Side-chain replacements in a minibinder against an ACB domain-containing protein

Target, ACB domain-containing protein: MSQEFNKAAEDVKNLNTTPSDNDLLELYSLYKQATVGDCNTDKPGFLDFKGKAKWEAWNNRKGMSQSDAEAAYVAKAHALVAAVGLKA

Starting binder: MSLEERKREIAEELLEILKKEAGGSPNKELMVLIMFDYEVGPKLPPGISIFDVAEIAVSEYKKWLKSQ

Predicted structure:
């Protein structure tokens, strides 16, 4: 993974506020698509918790190239940093 | 150790993090699950899904929350 991607992932851990669920799921799906590629696990059996949402978000990125997912992750992370800032 | 026993051991690790860091906050729960996936997911033995681990841990975590 690029230095920009690794820095973006570190910045996400240090945001001043915890992102919304939708922002978290967007970041997660892009991260997994960038690092693993297309979703390679079966749909979880218990679908009434946030694990279902995580799986669905990743699975919905099928076909997106890993390089495109990496770039989109970096862009999303930068937008969140601009919006809420990093911890001191 | 069987694959099932290893899965439950890993789920116990996630459960403890959930208790410590999520504190009943659904937004923090999702963040914990995502961070654990990043750190532990690549290290999982073949045959163990991070989603199955999370399912076990969250189930126990919800029981723990009700007991507080």
């Amino acid at each position: 993974m690029s230095q920009e991607f690794n820095k973006a992932a570190e910045d996400v851990k240090n945001l001043n506020t915890t992102p919304s669920d939708n922002d978290l799921l967007e970041l997660y799906s892009l991260y997994k698509q960038a690092t693993v590629g297309d979703c390679n696990t079966d749909k979880p059996g218990f679908l009434d918790f946030k694990g279902k949402a995580k799986w669905e978000a990743w699975n919905n990125r099928k076909g997106m190239s890993q390089s495109d997912a990496e770039a989109a992750y970096v862009a999303k992370a930068h937008a969140l940093v601009a919006a809420v800032g990093l911890k001191a | 150790m069987s694959l099932e026993e290893r899965k439950r051991e890993i789920a116990e690790e996630l459960l403890e993090i959930l208790k410590k860091e999520a504190g009943g906050s659904p937004n923090k729960e999702l963040m914990v699950l995502i961070m654990f996936d990043y750190e532990v997911g690549p290290k999982l033995p073949p045959g163990i899904s991070i989603f199955d681990v999370a399912e076990i841990a969250v189930s126990e975590y919800k029981k723990w929350l009700k007991s507080q």

All structures and binding changes described here are computational predictions, not measurements.

1. Problem: What does the replacement E39P, in helix 2, do to the starting binder? Solution: Predicted binding is sharply reduced. E39 has no steady contact with the target, yet the proline variant cannot be placed reliably. Lost contacts do not explain this; more likely proline, which lacks a backbone amide hydrogen, disturbs the helix.

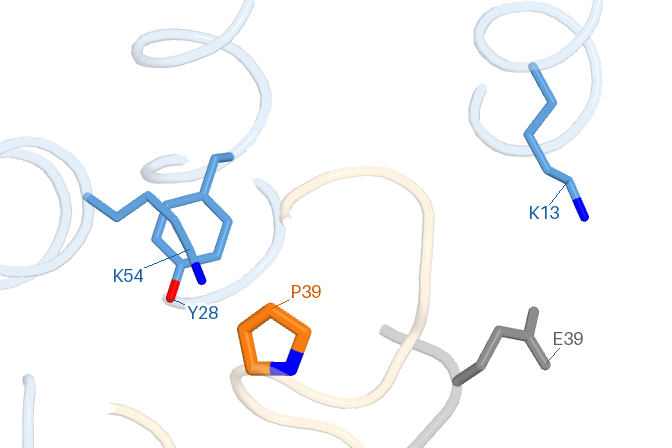
E39P overlaid on the earlier pose, with the old side chain gray, the new one orange, and target K13, Y28 and K54 blue. Each close-up shows one of several predicted models, with close polar atoms joined by dashes; only those that persist from model to model count as bonds in the text.

2. Problem: How does Y38A, one position earlier, compare with the starting design? Solution: It is strongly disfavored by the calculation. Binder Y38 rests against target Y28 and Y31, and with alanine no dependable binding arrangement emerges. A methyl group is probably too small to cover this aromatic patch.

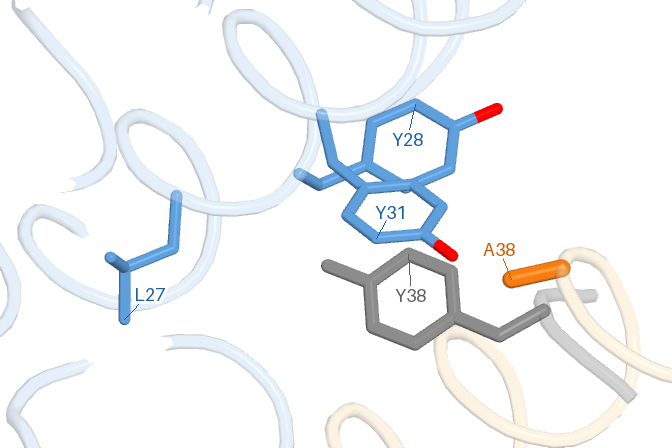
Y38A beside target L27, Y28 and Y31.

3. Problem: What happens with F51R in helix 3? Solution: Predicted affinity decreases steeply. Binder F51 lies against target T41, K54, W55 and W58, whereas the arginine variant has no convincing docked position. A site made partly of tryptophans and a lysine plausibly suits a neutral ring better than a positive charge.

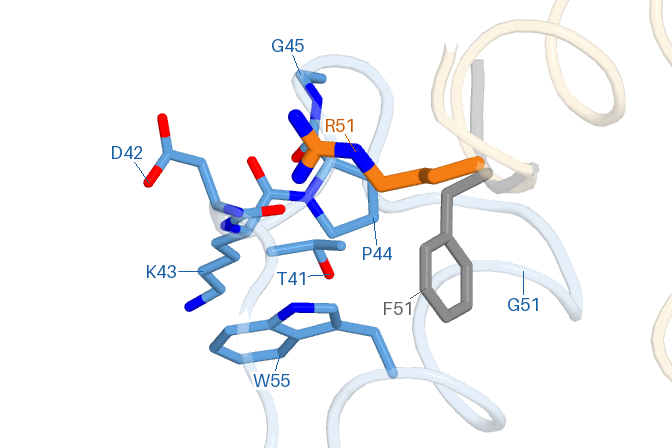
F51R superimposed on the earlier pose, near target T41, P44 and W55.

4. Problem: How does the binder respond to L33H in helix 2? Solution: The result is a large predicted loss. L33 only grazes target K50 and K54, but histidine leaves the binder's placement uncertain. Such light contacts do not account for the effect; leucine may help support the binder's own fold.

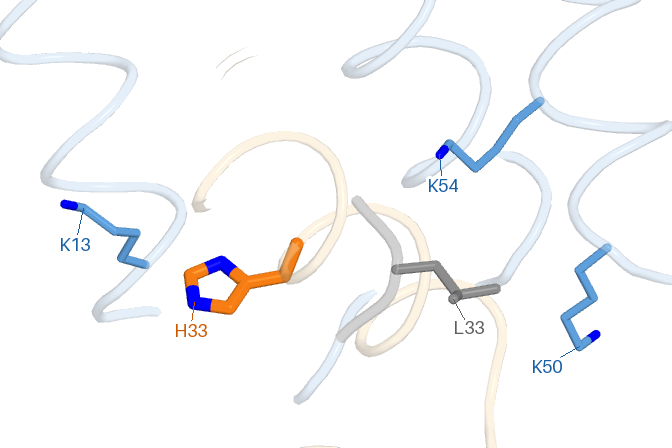
L33H laid over the earlier pose, with target K13, K50 and K54.

5. Problem: What comes of P26E/N27Y/D37V, all in helix 2? Solution: The combination is predicted to weaken binding greatly, so the starting design remains the current lead. Binder P26 merely brushes target K50, but N27 touches target T18 and hydrogen-bonds to D21 and the P19 backbone. Binder D37 hydrogen-bonds to target Y28 and forms salt bridges with K32 and K54. The variant yields no trustworthy complex. Valine cannot reproduce aspartate's polar interactions, although no single replacement can be blamed.

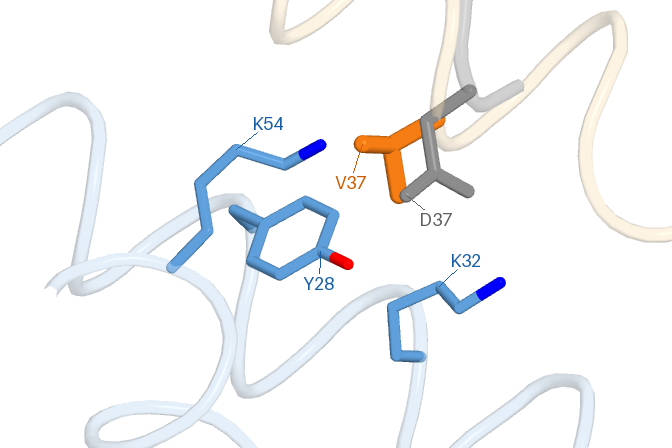
D37V overlaid on the earlier pose, facing target Y28, K32 and K54.

6. Problem: What does a larger hydrophobic side chain, L30F, do in helix 2? Solution: Predicted binding is reduced. Both side chains contact target D21, L24, L25, K50 and K54. Elsewhere, binder E29 and Y61 pick up target F49, while binder I34 loses target K54. The ring may fit this site less comfortably than leucine and shift its neighbors.

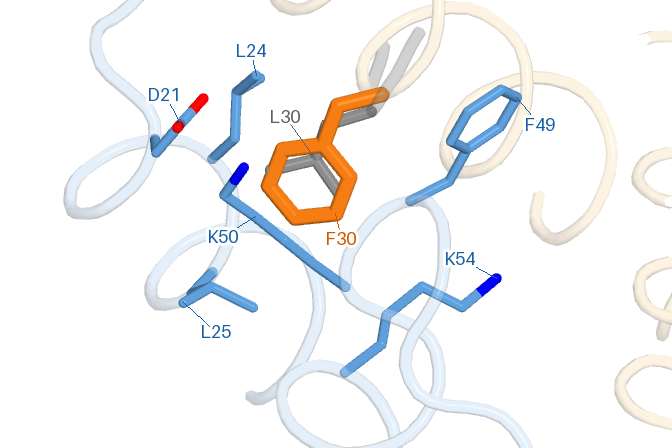
L30F among target D21, L24, L25, K50 and K54.

7. Problem: How does M31Y/E39D/A54E, spanning helices 2 and 3, fare? Solution: Predicted affinity increases, and this variant becomes the current lead. Binder Y31 keeps methionine's contact with target L24 and adds T18. Binder D39 forms a salt bridge with target K13, where E39 had no steady partner. Binder E54 pairs with target K54, whereas alanine only skimmed target F49. Binder Y38 loses target Y28 in this model. Better charge matching and wider packing may both help, but their shares cannot be separated here.

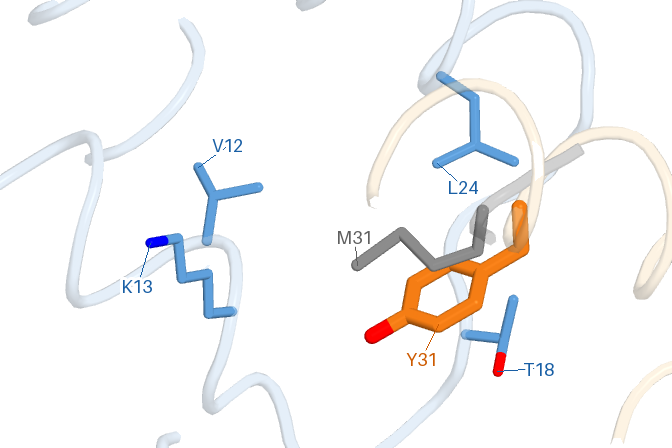
M31Y with target V12, K13, T18 and L24.

8. Problem: What follows from E54L in the new lead? Solution: The calculation strongly disfavors it. Leucine still touches target K54, but the salt bridge made by binder E54 is gone. This suggests that the glutamate's value lies in its charge, for which nonpolar contact is a poor substitute.

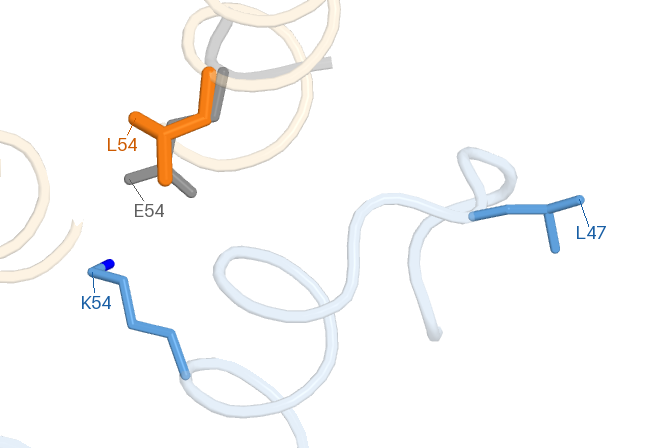
E54L next to target L47 and K54.

9. Problem: How does a small polar side chain do in helix 3, with F51N? Solution: It brings a predicted loss. In the current lead, F51 contacts target T41, P44, K54, W55 and W58. Asparagine keeps P44 and hydrogen-bonds to target T41 and the D42 backbone, but gives up the lysine and both tryptophans. The new bonds apparently do not repay the lost aromatic packing.

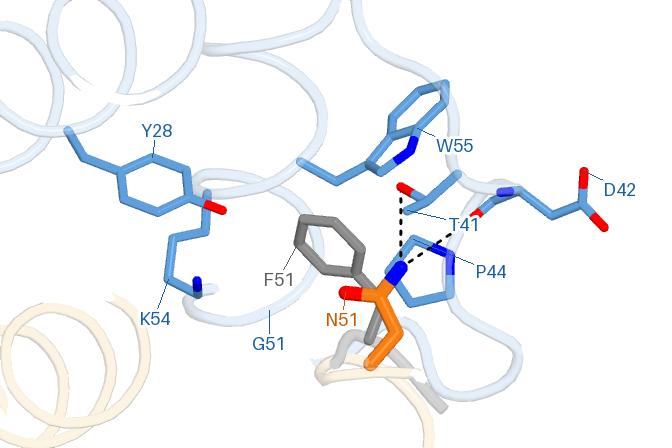
F51N near target T41, D42, P44, K54 and W55.

10. Problem: What is the effect of L33W in helix 2? Solution: Predicted affinity decreases. Binder L33 now rests on target K54, and tryptophan extends that contact to K50 and G51. Binder D37 gains packing against target K32, but binder N27 loses its hydrogen bond to target D21. The bulky ring may add surface at the expense of the fit nearby.

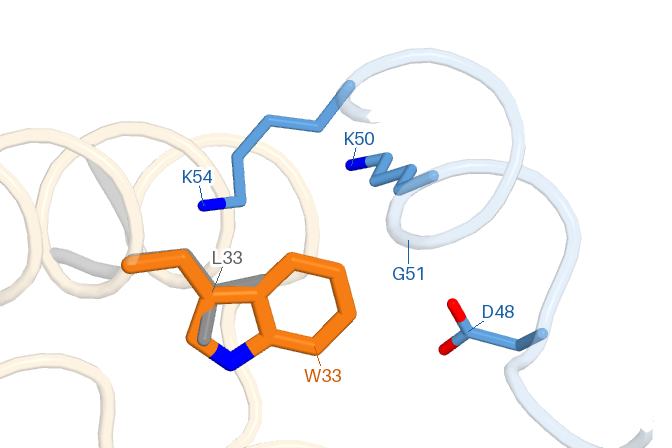
L33W alongside target K50, G51 and K54.

11. Problem: Does S49T, in a binder loop, change anything? Solution: Predicted binding is essentially unchanged, and the current lead keeps serine. Threonine makes fuller contact with target T41, which serine hardly reaches, while binder L33 loses target K54. These small differences may cancel, or may simply matter little.

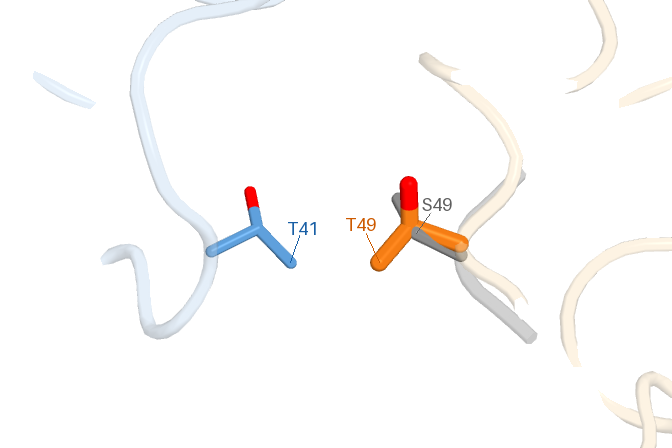
S49T beside target T41.

12. Problem: What about a larger aromatic ring in helix 3, F51W? Solution: Predicted affinity stays about level, so F51 is retained. Tryptophan preserves phenylalanine's contacts, adds target Y28 and hydrogen-bonds to target T41. Binder E29, Y31 and D37 gain packing, but binder L33 and E55 lose some, and N27 loses its bond to target D21. The site seems to accept either ring, with no net reward for the larger.

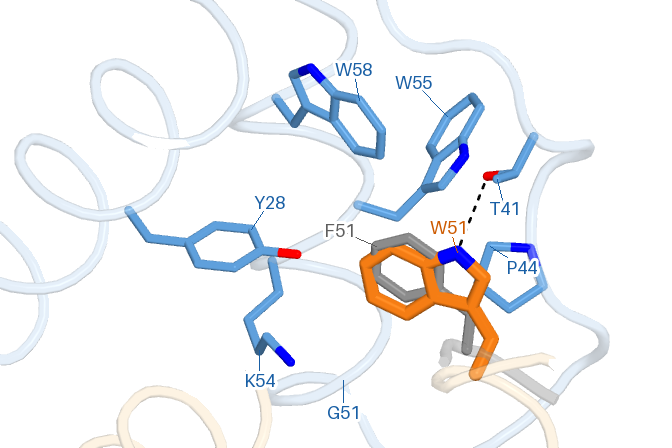
F51W among target Y28, T41, P44, W55 and W58.

13. Problem: What does removing a positive charge from helix 3, with K62Q, do? Solution: It is predicted to strengthen binding and is carried into the current lead. Binder K62 forms a salt bridge with target D48, whereas glutamine has no lasting target contact. Meanwhile binder D37 and E54 gain packing against target K54, binder L33 loses it, and binder E55 loses target F46. The local contacts do not explain the gain. Possibly a less positive binder sits better on this lysine-rich surface.

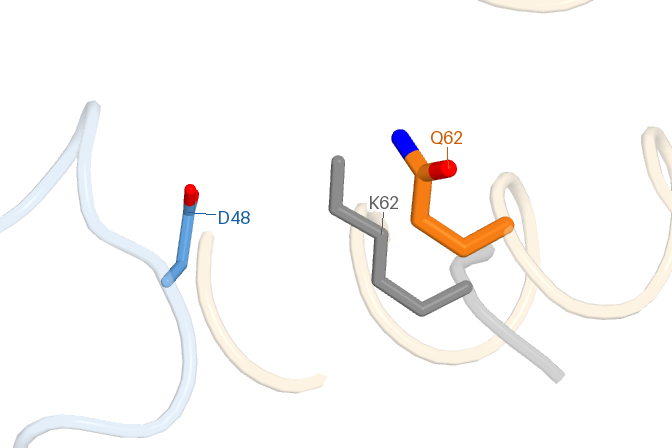
K62Q with target D48.

14. Problem: How does D39W in helix 2 compare with this lead? Solution: Predicted binding is reduced. The salt bridge from binder D39 to target K13 disappears, and tryptophan finds no steady partner in exchange. That points to a useful role for the charge pair.

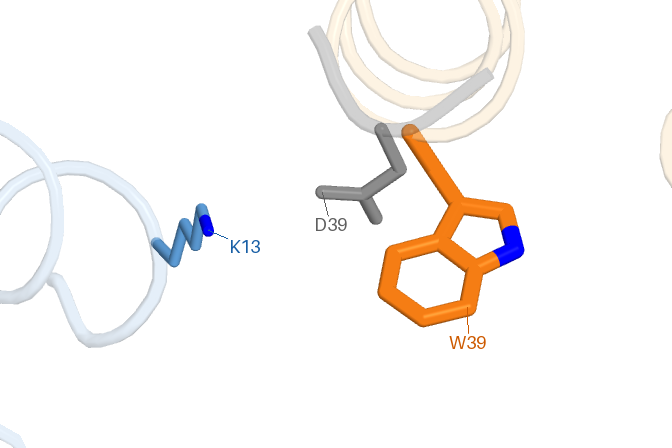
D39W near target K13.

15. Problem: What happens when an acid becomes a neutral amide, in D37Q? Solution: A large predicted loss follows. Binder D37 hydrogen-bonds to target Y28 and forms salt bridges with K32 and K54. Glutamine hydrogen-bonds to Y28 and K54 but cannot form either bridge. Binder F51 also loses target T41, K54 and W58, though binder L33 and M35 gain lysine contacts. Hydrogen bonding alone appears insufficient here, and the charge may help seat the whole interface.

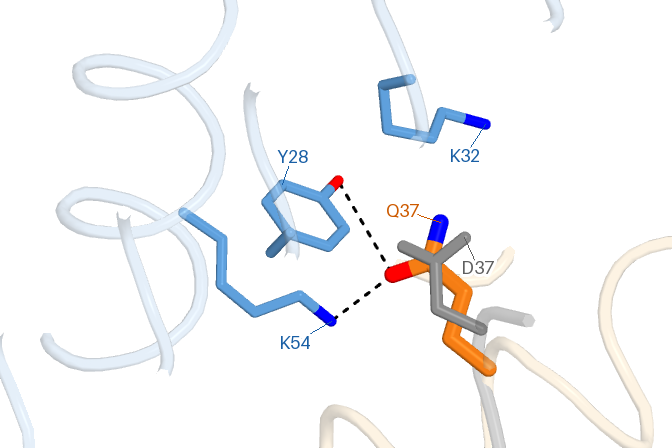
D37Q facing target Y28, K32 and K54.

16. Problem: How does a branched aliphatic side chain fare in helix 2, with Y38I? Solution: The calculation favors it, making this variant the current lead. In the preceding lead, binder Y38 touches target Y28 and Y31; isoleucine keeps only target Y31. Binder E54 also loses packing against target K54, while keeping the salt bridge. The contacts offer no clear reason for the gain. Taken with Y38A, the result suggests that this position needs hydrophobic bulk but not a ring.

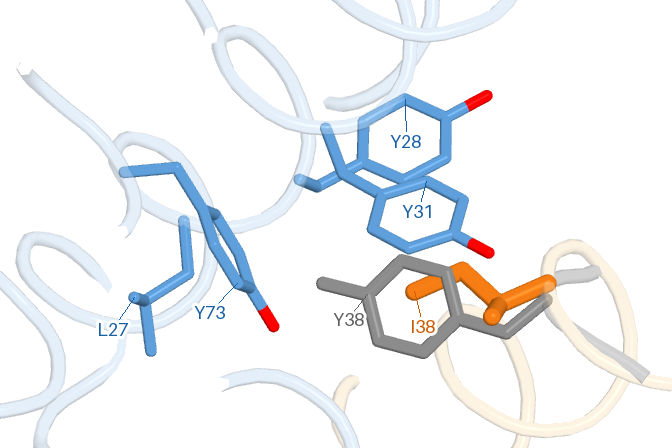
Y38I beside target L27, Y28, Y31 and Y73.

17. Problem: What does E29Q in helix 2 do? Solution: There is no appreciable change in predicted binding, and E29 stays. Glutamine turns a close approach between negative charges, binder E29 and target D48, into a hydrogen bond. Binder L33 gains packing against target K54 as binder D37 loses it. Perhaps the repulsion is mild, or its relief is offset by losing a negative charge near the target's lysines.

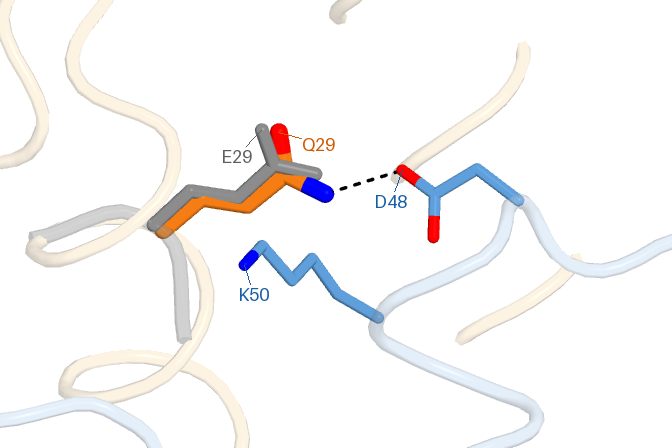
E29Q near target D48 and K50.

18. Problem: How do the adjacent replacements E29N/L30N/Y31M fare together? Solution: Predicted affinity decreases greatly. Binder N29 avoids the like charge of target D48 but has no steady contact. Binder N30 hydrogen-bonds to target D21 and touches K50, giving up leucine's packing against L24, L25 and K54. Binder M31 keeps target T18 and L24 and adds V12. Elsewhere, binder N27 and K28 gain target T18, and binder D37 loses packing against target K54. Lost hydrophobic contact at position 30 is a plausible cause, though this variant does not isolate it.

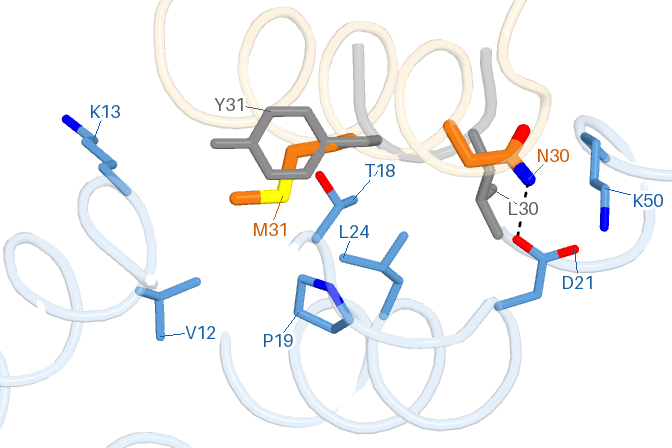
L30N and Y31M with target V12, T18, D21, L24 and K50.

19. Problem: What results from K28R/I34Y/D37L along helix 2? Solution: This set is heavily disfavored by the calculation. Binder R28 hydrogen-bonds to target T18, which lysine scarcely touched. Binder Y34 keeps target L24 but trades Y28 and K54 for V12 and hydrogen bonds to Y73 and the A9 backbone. Binder L37 lies against target Y28, Y31 and K32, without aspartate's hydrogen bond or salt bridges. Binder Y31 and I38 gain contacts, while L30 loses target L25 and F51 loses target T41. The missing charge is a likely contributor, given D37Q, but the other replacements may share responsibility.

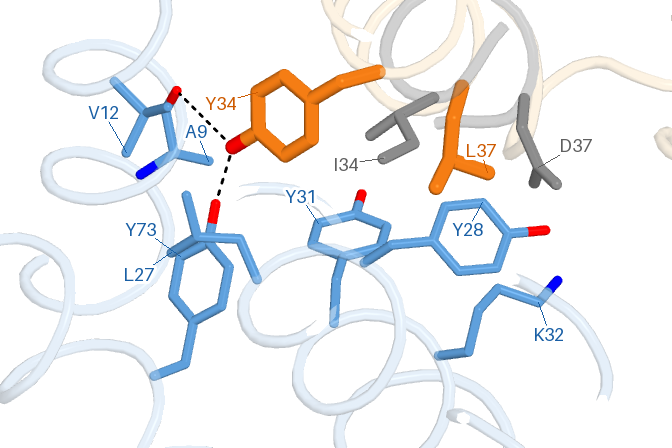
I34Y and D37L among target A9, V12, Y28, Y31, K32 and Y73.

The best design overall carries M31Y/Y38I/E39D/A54E/K62Q, and its predicted binding is greatly improved over the start, with a confidently modelled interface.

Final binder: MSLEERKREIAEELLEILKKEAGGSPNKELYVLIMFDIDVGPKLPPGISIFDVEEIAVSEYQKWLKSQ

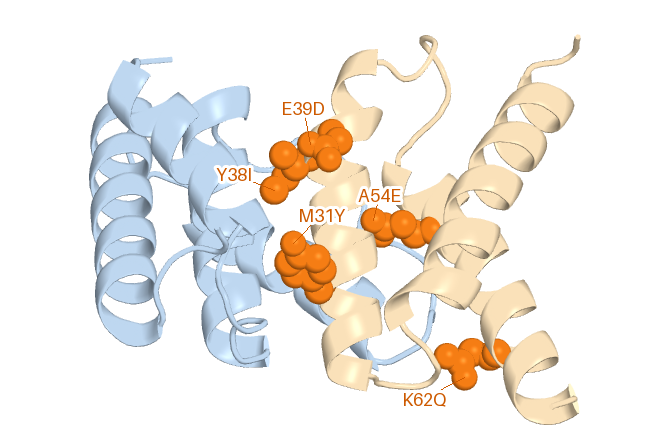
The final complex, with the target pale blue, the binder pale orange, and side chains that differ from the start as orange spheres.

What does this target want from a binder? The predictions favor acidic side chains facing its lysines. Binder D37 pairs with target K32 and K54 and hydrogen-bonds to Y28, binder E54 also pairs with target K54, and binder D39 meets target K13. The neutral replacements tried at 37 and 54 bring large predicted losses, and tryptophan at 39 a more moderate one.

Around these charges, the predictions favor hydrophobic side chains of suitable size. Binder position 51 takes phenylalanine or tryptophan against target W55 and W58. Leucine is preferred to phenylalanine at 30, against target L24 and L25, and isoleucine to tyrosine or alanine at 38, against target Y31. Binder Y31 and I34 also cover target L24, and binder N27 hydrogen-bonds to target P19 and D21, although these binder positions are changed only in combinations. At 62, glutamine is favored over lysine despite the lost salt bridge.

The calculation argues against proline at binder position 39, arginine or asparagine at 51, and histidine or tryptophan in place of L33. Extra contacts alone do not ensure a predicted gain, especially when they come at the cost of the central charge pairs or the aromatic packing.